Interviewer: The target is Essential protein Yae1 N-terminal domain-containing protein, from Deltaproteobacteria bacterium.

Target sequence: MDAYEARMKWKLDHDSALDDALTRGLKQGRAEGMEEGREQGRAEGIKKGIEKGIEKGIEKGMEKGREEGFLRSKMDIAKKMLDKGYAYDAISECTGMDVTELEKLASHR

Starting minibinder: MNREAQEIFELFEELAEESLERAKKNENPKPEQIYLDELFIYAEKYFKKKDNGDELLRLLRKIFGKTRKEVIEAAKRKRKRRRRRKS

This is the structural model for those sequences.
């Protein structure tokens, strides 16, 4: 709470705090989702196979979701800047996208 | 030049607001929390290079922090309403 209200005039290190919060949130979300499902499944044998499959699926889903989240935010910035008529140089400065990527995005809308 | 930075500031505000609107429709706040965190990283990289970027970034940090908390609260309200239905 105080970190967000500390105002940016103190220039807190947002990258480190955001990365730590993101990592903890992903781990907790995985654990919470699995805990809720486990209360129902107590049958022997079948639960072991299901548990291992769920653990693998969550791990892969978190990696894929993280990669897609990075791509989505970059694409949303670029799309809005294109819609507002910004030059490719300004969009590249904001998103890191090169001209080839921006041309593909503009042609697909 | 200063006009462009103000317009890009407003663009980040719009994206944060859209993230919150999506979060109101979902019980899981995590995708929008990640989205907001990554948006802010882009904002930091952009505004650190601008002459008055520190002031705009300070305002965006407050806005994104508030929005991130609202995303969490919106998900809590949705979960609470669903639990009441499942009596």
């Amino acid at each position: 709470m105080d970190a967000y209200e500390a105002r940016m005039k103190w220039k807190l290190d947002h990258d480190s705090a955001l990365d730590d919060a993101l990592t903890r949130g992903l781990k907790q979300g995985r654990a919470e989702g699995m805990e809720e499902g486990r209360e129902q499944g107590r049958a022997e044998g079948i639960k072991k196979g299901i548990e291992k499959g769920i653990e693998k699926g969550i791990e892969k889903g978190m990696e894929k979701g993280r990669e897609e989240g990075f791509l989505r935010s970059k694409m949303d910035i670029a799309k809005k800047m294109l819609d507002k008529g910004y030059a490719y140089d300004a969009i590249s400065e904001c998103t890191g996208m090169d001209v080839t990527e921006l041309e593909k995005l503009a042609s697909h809308r | 030049m200063n006009r462009e930075a103000q317009e890009i500031f407003e663009l980040f505000e719009e994206l944060a607001e859209e993230s919150l609107e999506r979060a109101k429709k979902n019980e899981n706040p995590k995708p929008e929390q990640i989205y907001l965190d990554e948006l802010f990283i882009y904002a930091e990289k952009y505004f650190k290079k601008k002459d008055n970027g520190d002031e705009l970034l300070r305002l965006l940090r407050k806005i994104f922090g508030k929005t991130r908390k609202e995303v969490i609260e919106a998900a809590k309200r949705k979960r609470k309403r669903r639990r009441r239905r499942k009596s």

Designer: All structures and binding effects discussed here are computed, not measured.

Interviewer: What does Glu7Leu/Asp37Glu do to the binder?

Designer: Glu7 hydrogen-bonds to target Tyr86, while Asp37 has no consistent partner. The pair is predicted to impair binding and yields no reliable pose. Losing the hydrogen bond may contribute.

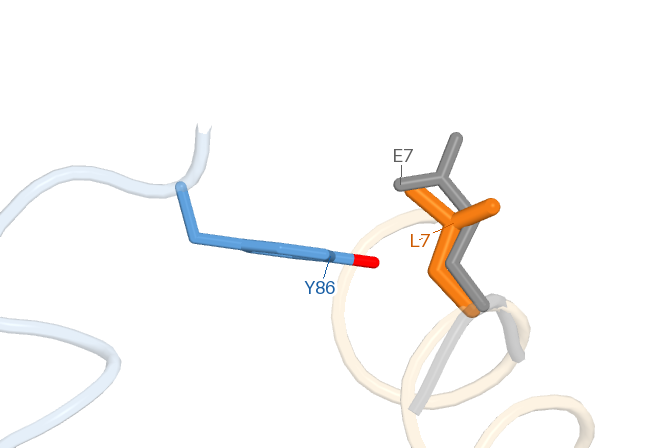
Glu7Leu near target Tyr86, with the old side chain gray, the new orange and target residues blue. Here and below, any dashes link polar atoms that lie close in one sampled model; only those that persist from model to model count as bonds in the text.

Interviewer: And Glu14Asp/Asp37Gln?

Designer: Glu14 forms a salt bridge with target Lys80; Asp37 lacks a lasting contact. Predicted binding is reduced, and placement is uncertain. The shorter aspartate may reach the lysine poorly.

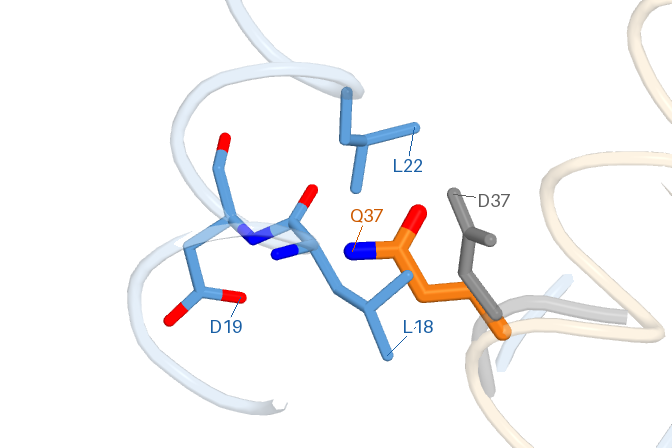
Asp37Gln with target Leu18, Asp19 and Leu22.

Interviewer: What about Lys30Gln/Leu39Tyr?

Designer: Lys30 has no regular partner, and Leu39 rests against target Ser73 and Ile77. Predicted binding is improved, making this candidate the current lead. In a different pose, Tyr39 keeps those neighbors and hydrogen-bonds to target Asp76. Combining a packing ring with a hydroxyl probably helps, though Gln30, still unengaged, could contribute.

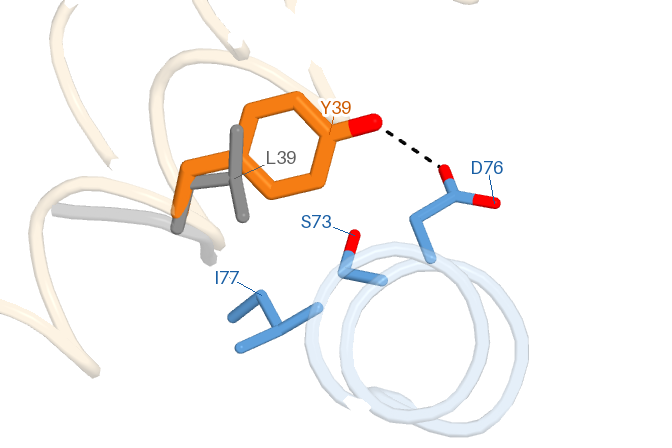
Leu39Tyr with target Ser73, Asp76 and Ile77.

Interviewer: Building on that, Leu15Thr/Phe40Val?

Designer: Leu15 lies against target Lys80; Phe40 makes no persistent contact. Predicted binding is greatly reduced, with no dependable pose. Both replacements are smaller and beta-branched, which may weaken the binder's helices and their packing.

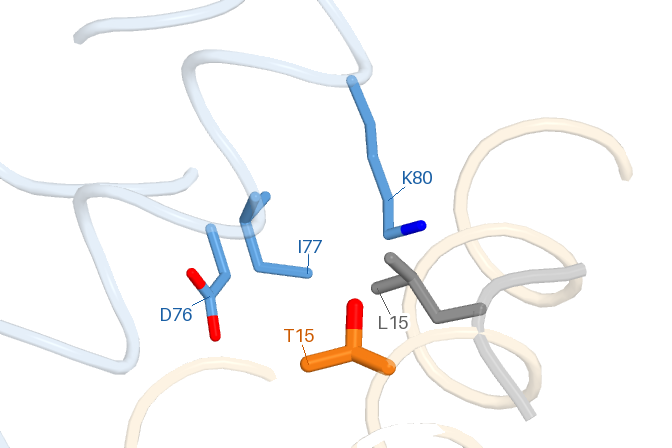
Leu15Thr with target Asp76, Ile77 and Lys80.

Interviewer: How does Arg22Tyr/Lys69Met fare?

Designer: Binder Arg22 sits near the similarly charged target Arg72, and Lys69 has no stable partner. These changes are predicted to impair binding severely, leaving the pose unresolved. The contacts don't explain this, since removing repulsion would ordinarily help.

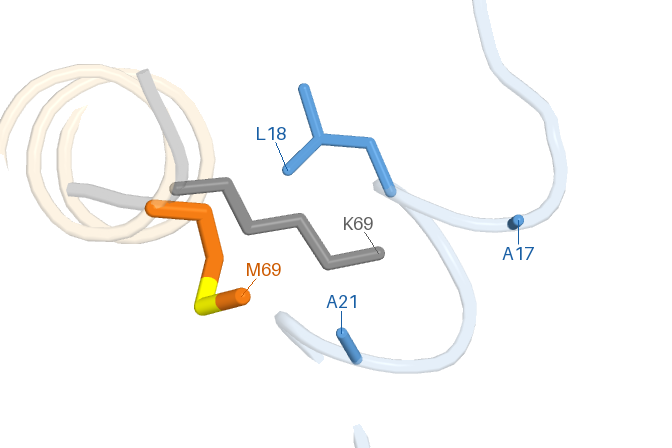
Lys69Met with target Ala17, Leu18 and Ala21.

Interviewer: And Glu18Asp/Ile41Tyr?

Designer: Glu18 pairs with target Lys80, and Ile41 touches target Phe70. Predicted binding is essentially unchanged, so neither change is kept. In a shifted pose, Asp18 preserves the salt bridge and Tyr41 also reaches target Arg66 and Glu67. Broader contact need not bring a benefit.

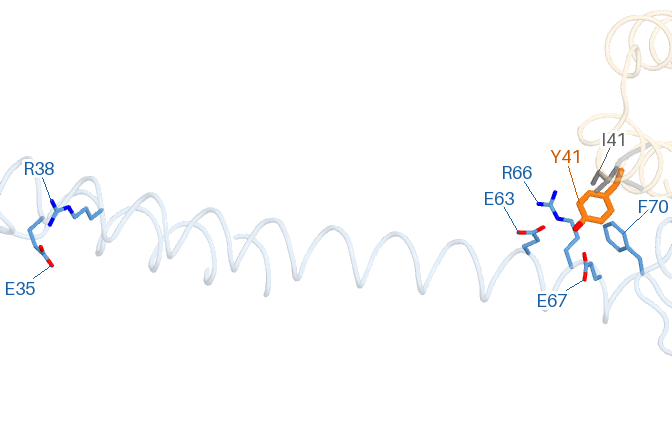
Ile41Tyr with target Arg66, Glu67 and Phe70.

Interviewer: What happens with Glu13Met/Lys66Leu?

Designer: Neither original residue consistently touches the target. Predicted binding is sharply reduced, and no trustworthy pose emerges. Contacts offer no explanation; perhaps swapping charges for hydrophobic groups disturbs the binder itself.

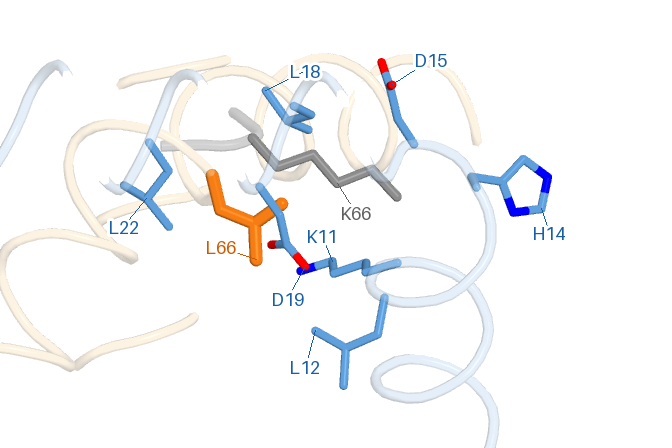
Lys66Leu with target Asp15, Leu18 and Asp19.

Interviewer: And Phe12Tyr/Leu15Met?

Designer: Phe12 meets target Ile77, and Leu15 meets target Lys80. This candidate is predicted to impair binding greatly and cannot be placed reliably. A buried hydroxyl or a more flexible chain might disrupt the hydrophobic fit.

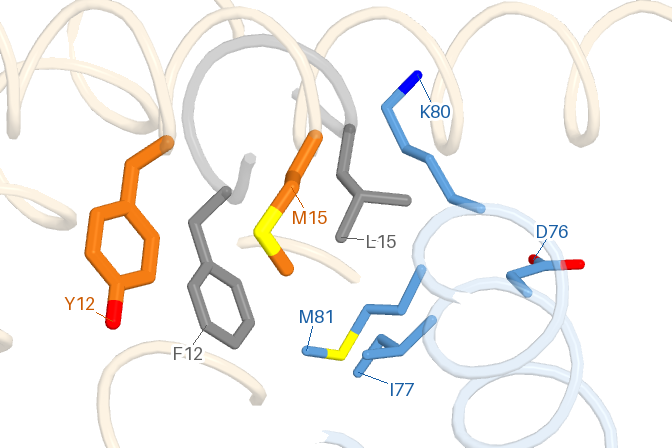
Phe12Tyr/Leu15Met with target Asp76, Ile77, Lys80 and Met81.

Interviewer: What about Glu18Arg/Lys66Thr?

Designer: Glu18 makes its salt bridge to target Lys80, while Lys66 lacks a regular partner. Predicted binding is much reduced, without a settled pose. Arginine plausibly turns attraction into repulsion, although its effect isn't isolated.

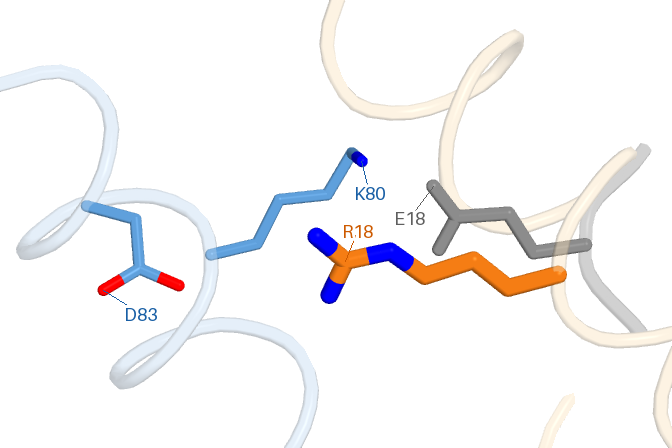
Glu18Arg with target Lys80 and Asp83.

Interviewer: How does Glu7Gly/Glu38Gly fare?

Designer: In the current lead, Glu7 only grazes target Tyr86; Glu38 touches target Phe70 and hydrogen-bonds to target Ser73. The pair is predicted to improve binding greatly, and both changes carry forward.

The glycines make little contact, but the pose shifts. Binder Leu15 gains target Ile77 and binder Ile34 gains target Gly69 and Phe70, while binder Tyr42 loses that phenylalanine. Removing bulk may let the helices seat better, though neither change can be credited alone.

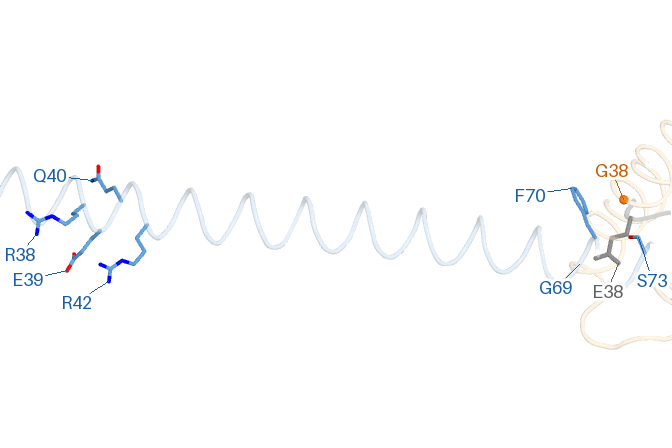
Glu38Gly with target Gly69, Phe70 and Ser73.

Interviewer: From there, Tyr42Leu/Lys50Tyr?

Designer: Tyr42 lies against target Lys74, Ile77 and Thr95; Lys50 forms a salt bridge with target Glu93. Predicted binding is reduced. Leu42 trades target Thr95 for Phe70, and Tyr50 finds no lasting partner. Binder Lys49 takes over the bridge, but binder Ile8, Ile34 and Asp37 lose packing, which may outweigh that compensation.

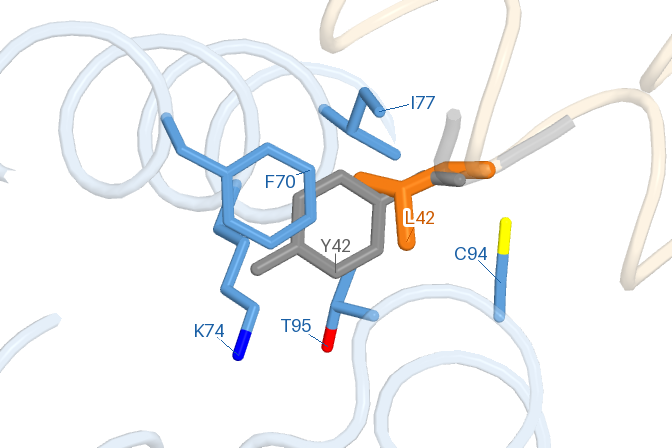
Tyr42Leu with target Phe70, Lys74, Ile77 and Thr95.

Interviewer: And Leu15Asn/Gly38Tyr?

Designer: Leu15 now contacts target Asp76, Ile77 and Lys80, while Gly38 brushes target Phe70 and Ser73. Predicted binding is greatly reduced, with no credible pose. Asparagine probably sacrifices hydrophobic packing, and tyrosine may crowd the target helix.

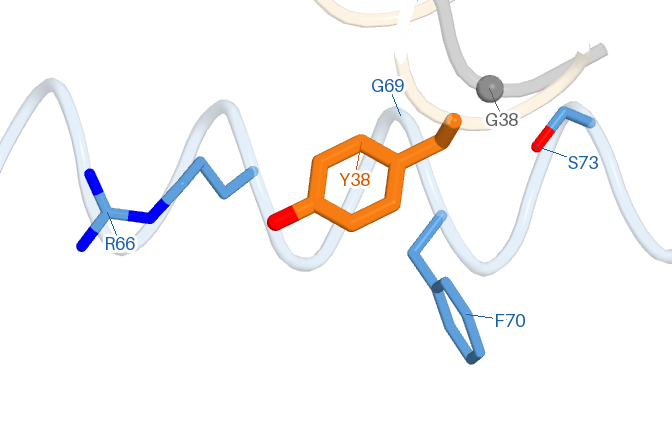
Gly38Tyr with target Arg66, Gly69, Phe70 and Ser73.

Interviewer: What does Asn2Leu/Tyr35Ile do?

Designer: Asn2, in a loop, has no stable contact. Tyr35 rests on target Gly69 and Arg72, hydrogen-bonds to that arginine and makes a backbone hydrogen bond with target Ser73. The changes are predicted to impair binding severely. The pose moves, Leu2 stays unengaged and Ile35 merely skims those residues, suggesting that tyrosine's reach and hydrogen bonding matter.

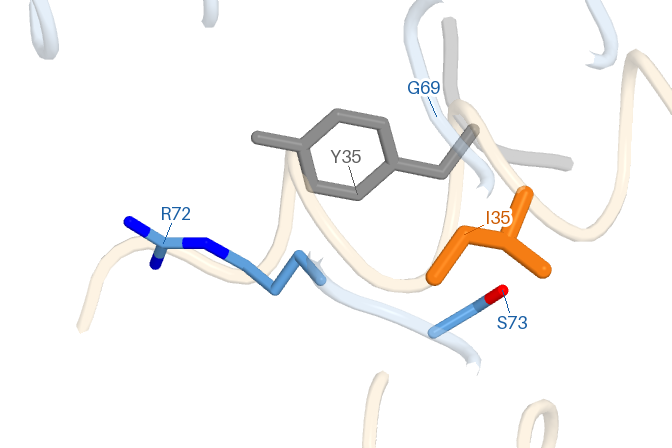
Tyr35Ile with target Gly69, Arg72 and Ser73.

Interviewer: And Glu4Phe/Tyr46Met?

Designer: Glu4 sits near target Glu93, another negative charge; Tyr46 lies against target Glu93 and Cys94. Predicted binding is sharply reduced, and the pose is uncertain. Losing the ring at 46 or adding one at 4 may outweigh any relief from repulsion.

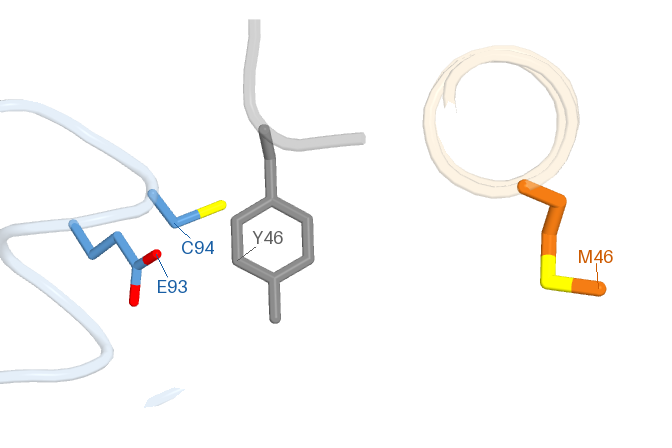
Tyr46Met with target Glu93 and Cys94.

Interviewer: What about Leu11Phe/Gly38Asp?

Designer: Leu11 contacts target Lys80, Met81 and Lys84; Gly38 lightly touches target Phe70 and Ser73. This candidate is predicted to impair binding. Phe11 adds target Ile77 and Tyr86, and Asp38 hydrogen-bonds to target Ser73. However, binder Ile8, Phe12 and Glu14 lose packing against target Met81, Ile77 and Lys80, respectively. The larger side chains may gain contacts at their neighbors' expense.

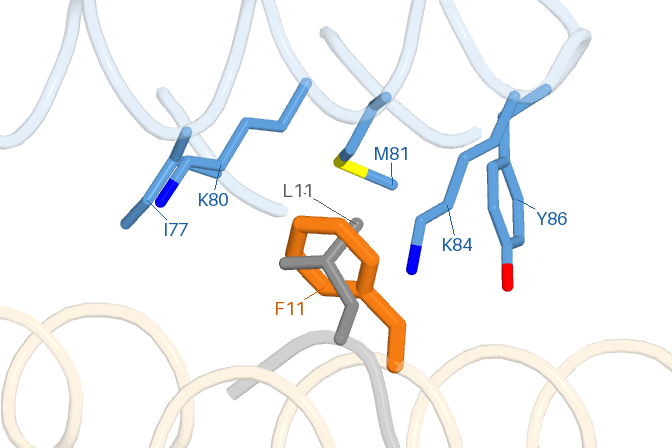
Leu11Phe with target Ile77, Lys80, Met81, Lys84 and Tyr86.

Interviewer: And Glu4Phe/Gly38Met?

Designer: Glu4 is near target Glu93, and Gly38 scarcely meets target Phe70 and Ser73. Predicted binding is greatly reduced, with no reliable placement. Methionine may obstruct close approach, but Phe4 could also be responsible.

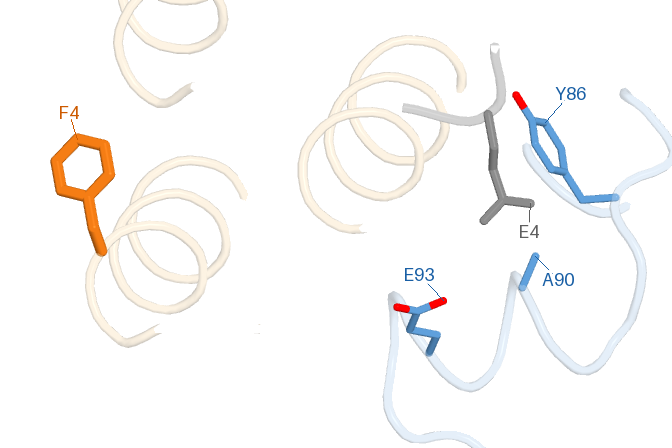
Glu4Phe with target Tyr86, Ala90 and Glu93.

Interviewer: Which candidate is best overall?

Designer: The one carrying Glu7Gly/Lys30Gln/Glu38Gly/Leu39Tyr. Its predicted binding is greatly improved over the start, and its interface is modelled with confidence.

Final sequence: MNREAQGIFELFEELAEESLERAKKNENPQPEQIYLDGYFIYAEKYFKKKDNGDELLRLLRKIFGKTRKEVIEAAKRKRKRRRRRKS

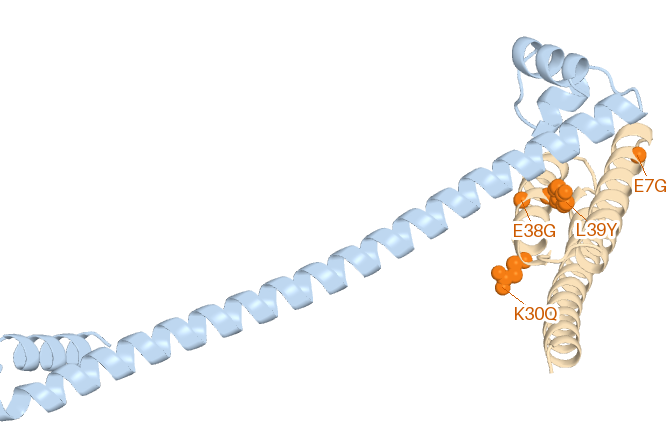
The final complex, with the target pale blue, the binder pale orange and changed side chains as orange spheres.

Interviewer: What does this target want from a binder?

Designer: The predictions favor hydrophobic Ile8, Leu11, Phe12 and Leu15 on the binder's first helix, covering the patch around target Ile77 and Met81. Alongside, acidic residues at binder positions 14 and 18 pair with target Lys80, and Glu14 also reaches target Lys84.

On the second helix, they favor tyrosines: Tyr35 and Tyr39 for packing and hydrogen bonds to target Arg72 and Asp76, and Tyr42 and Tyr46 for packing toward target Thr95 and Cys94. Binder Ile34 and Ile41 cover target Phe70, while Lys50, in a binder loop, pairs with target Glu93. Glycines at binder positions 7 and 38 are favored together.

They argue against bulk at binder position 38, replacing Leu15, reversing the charge at 18 and removing the interface tyrosines. Because the changes come in pairs, each single-position preference remains an inference.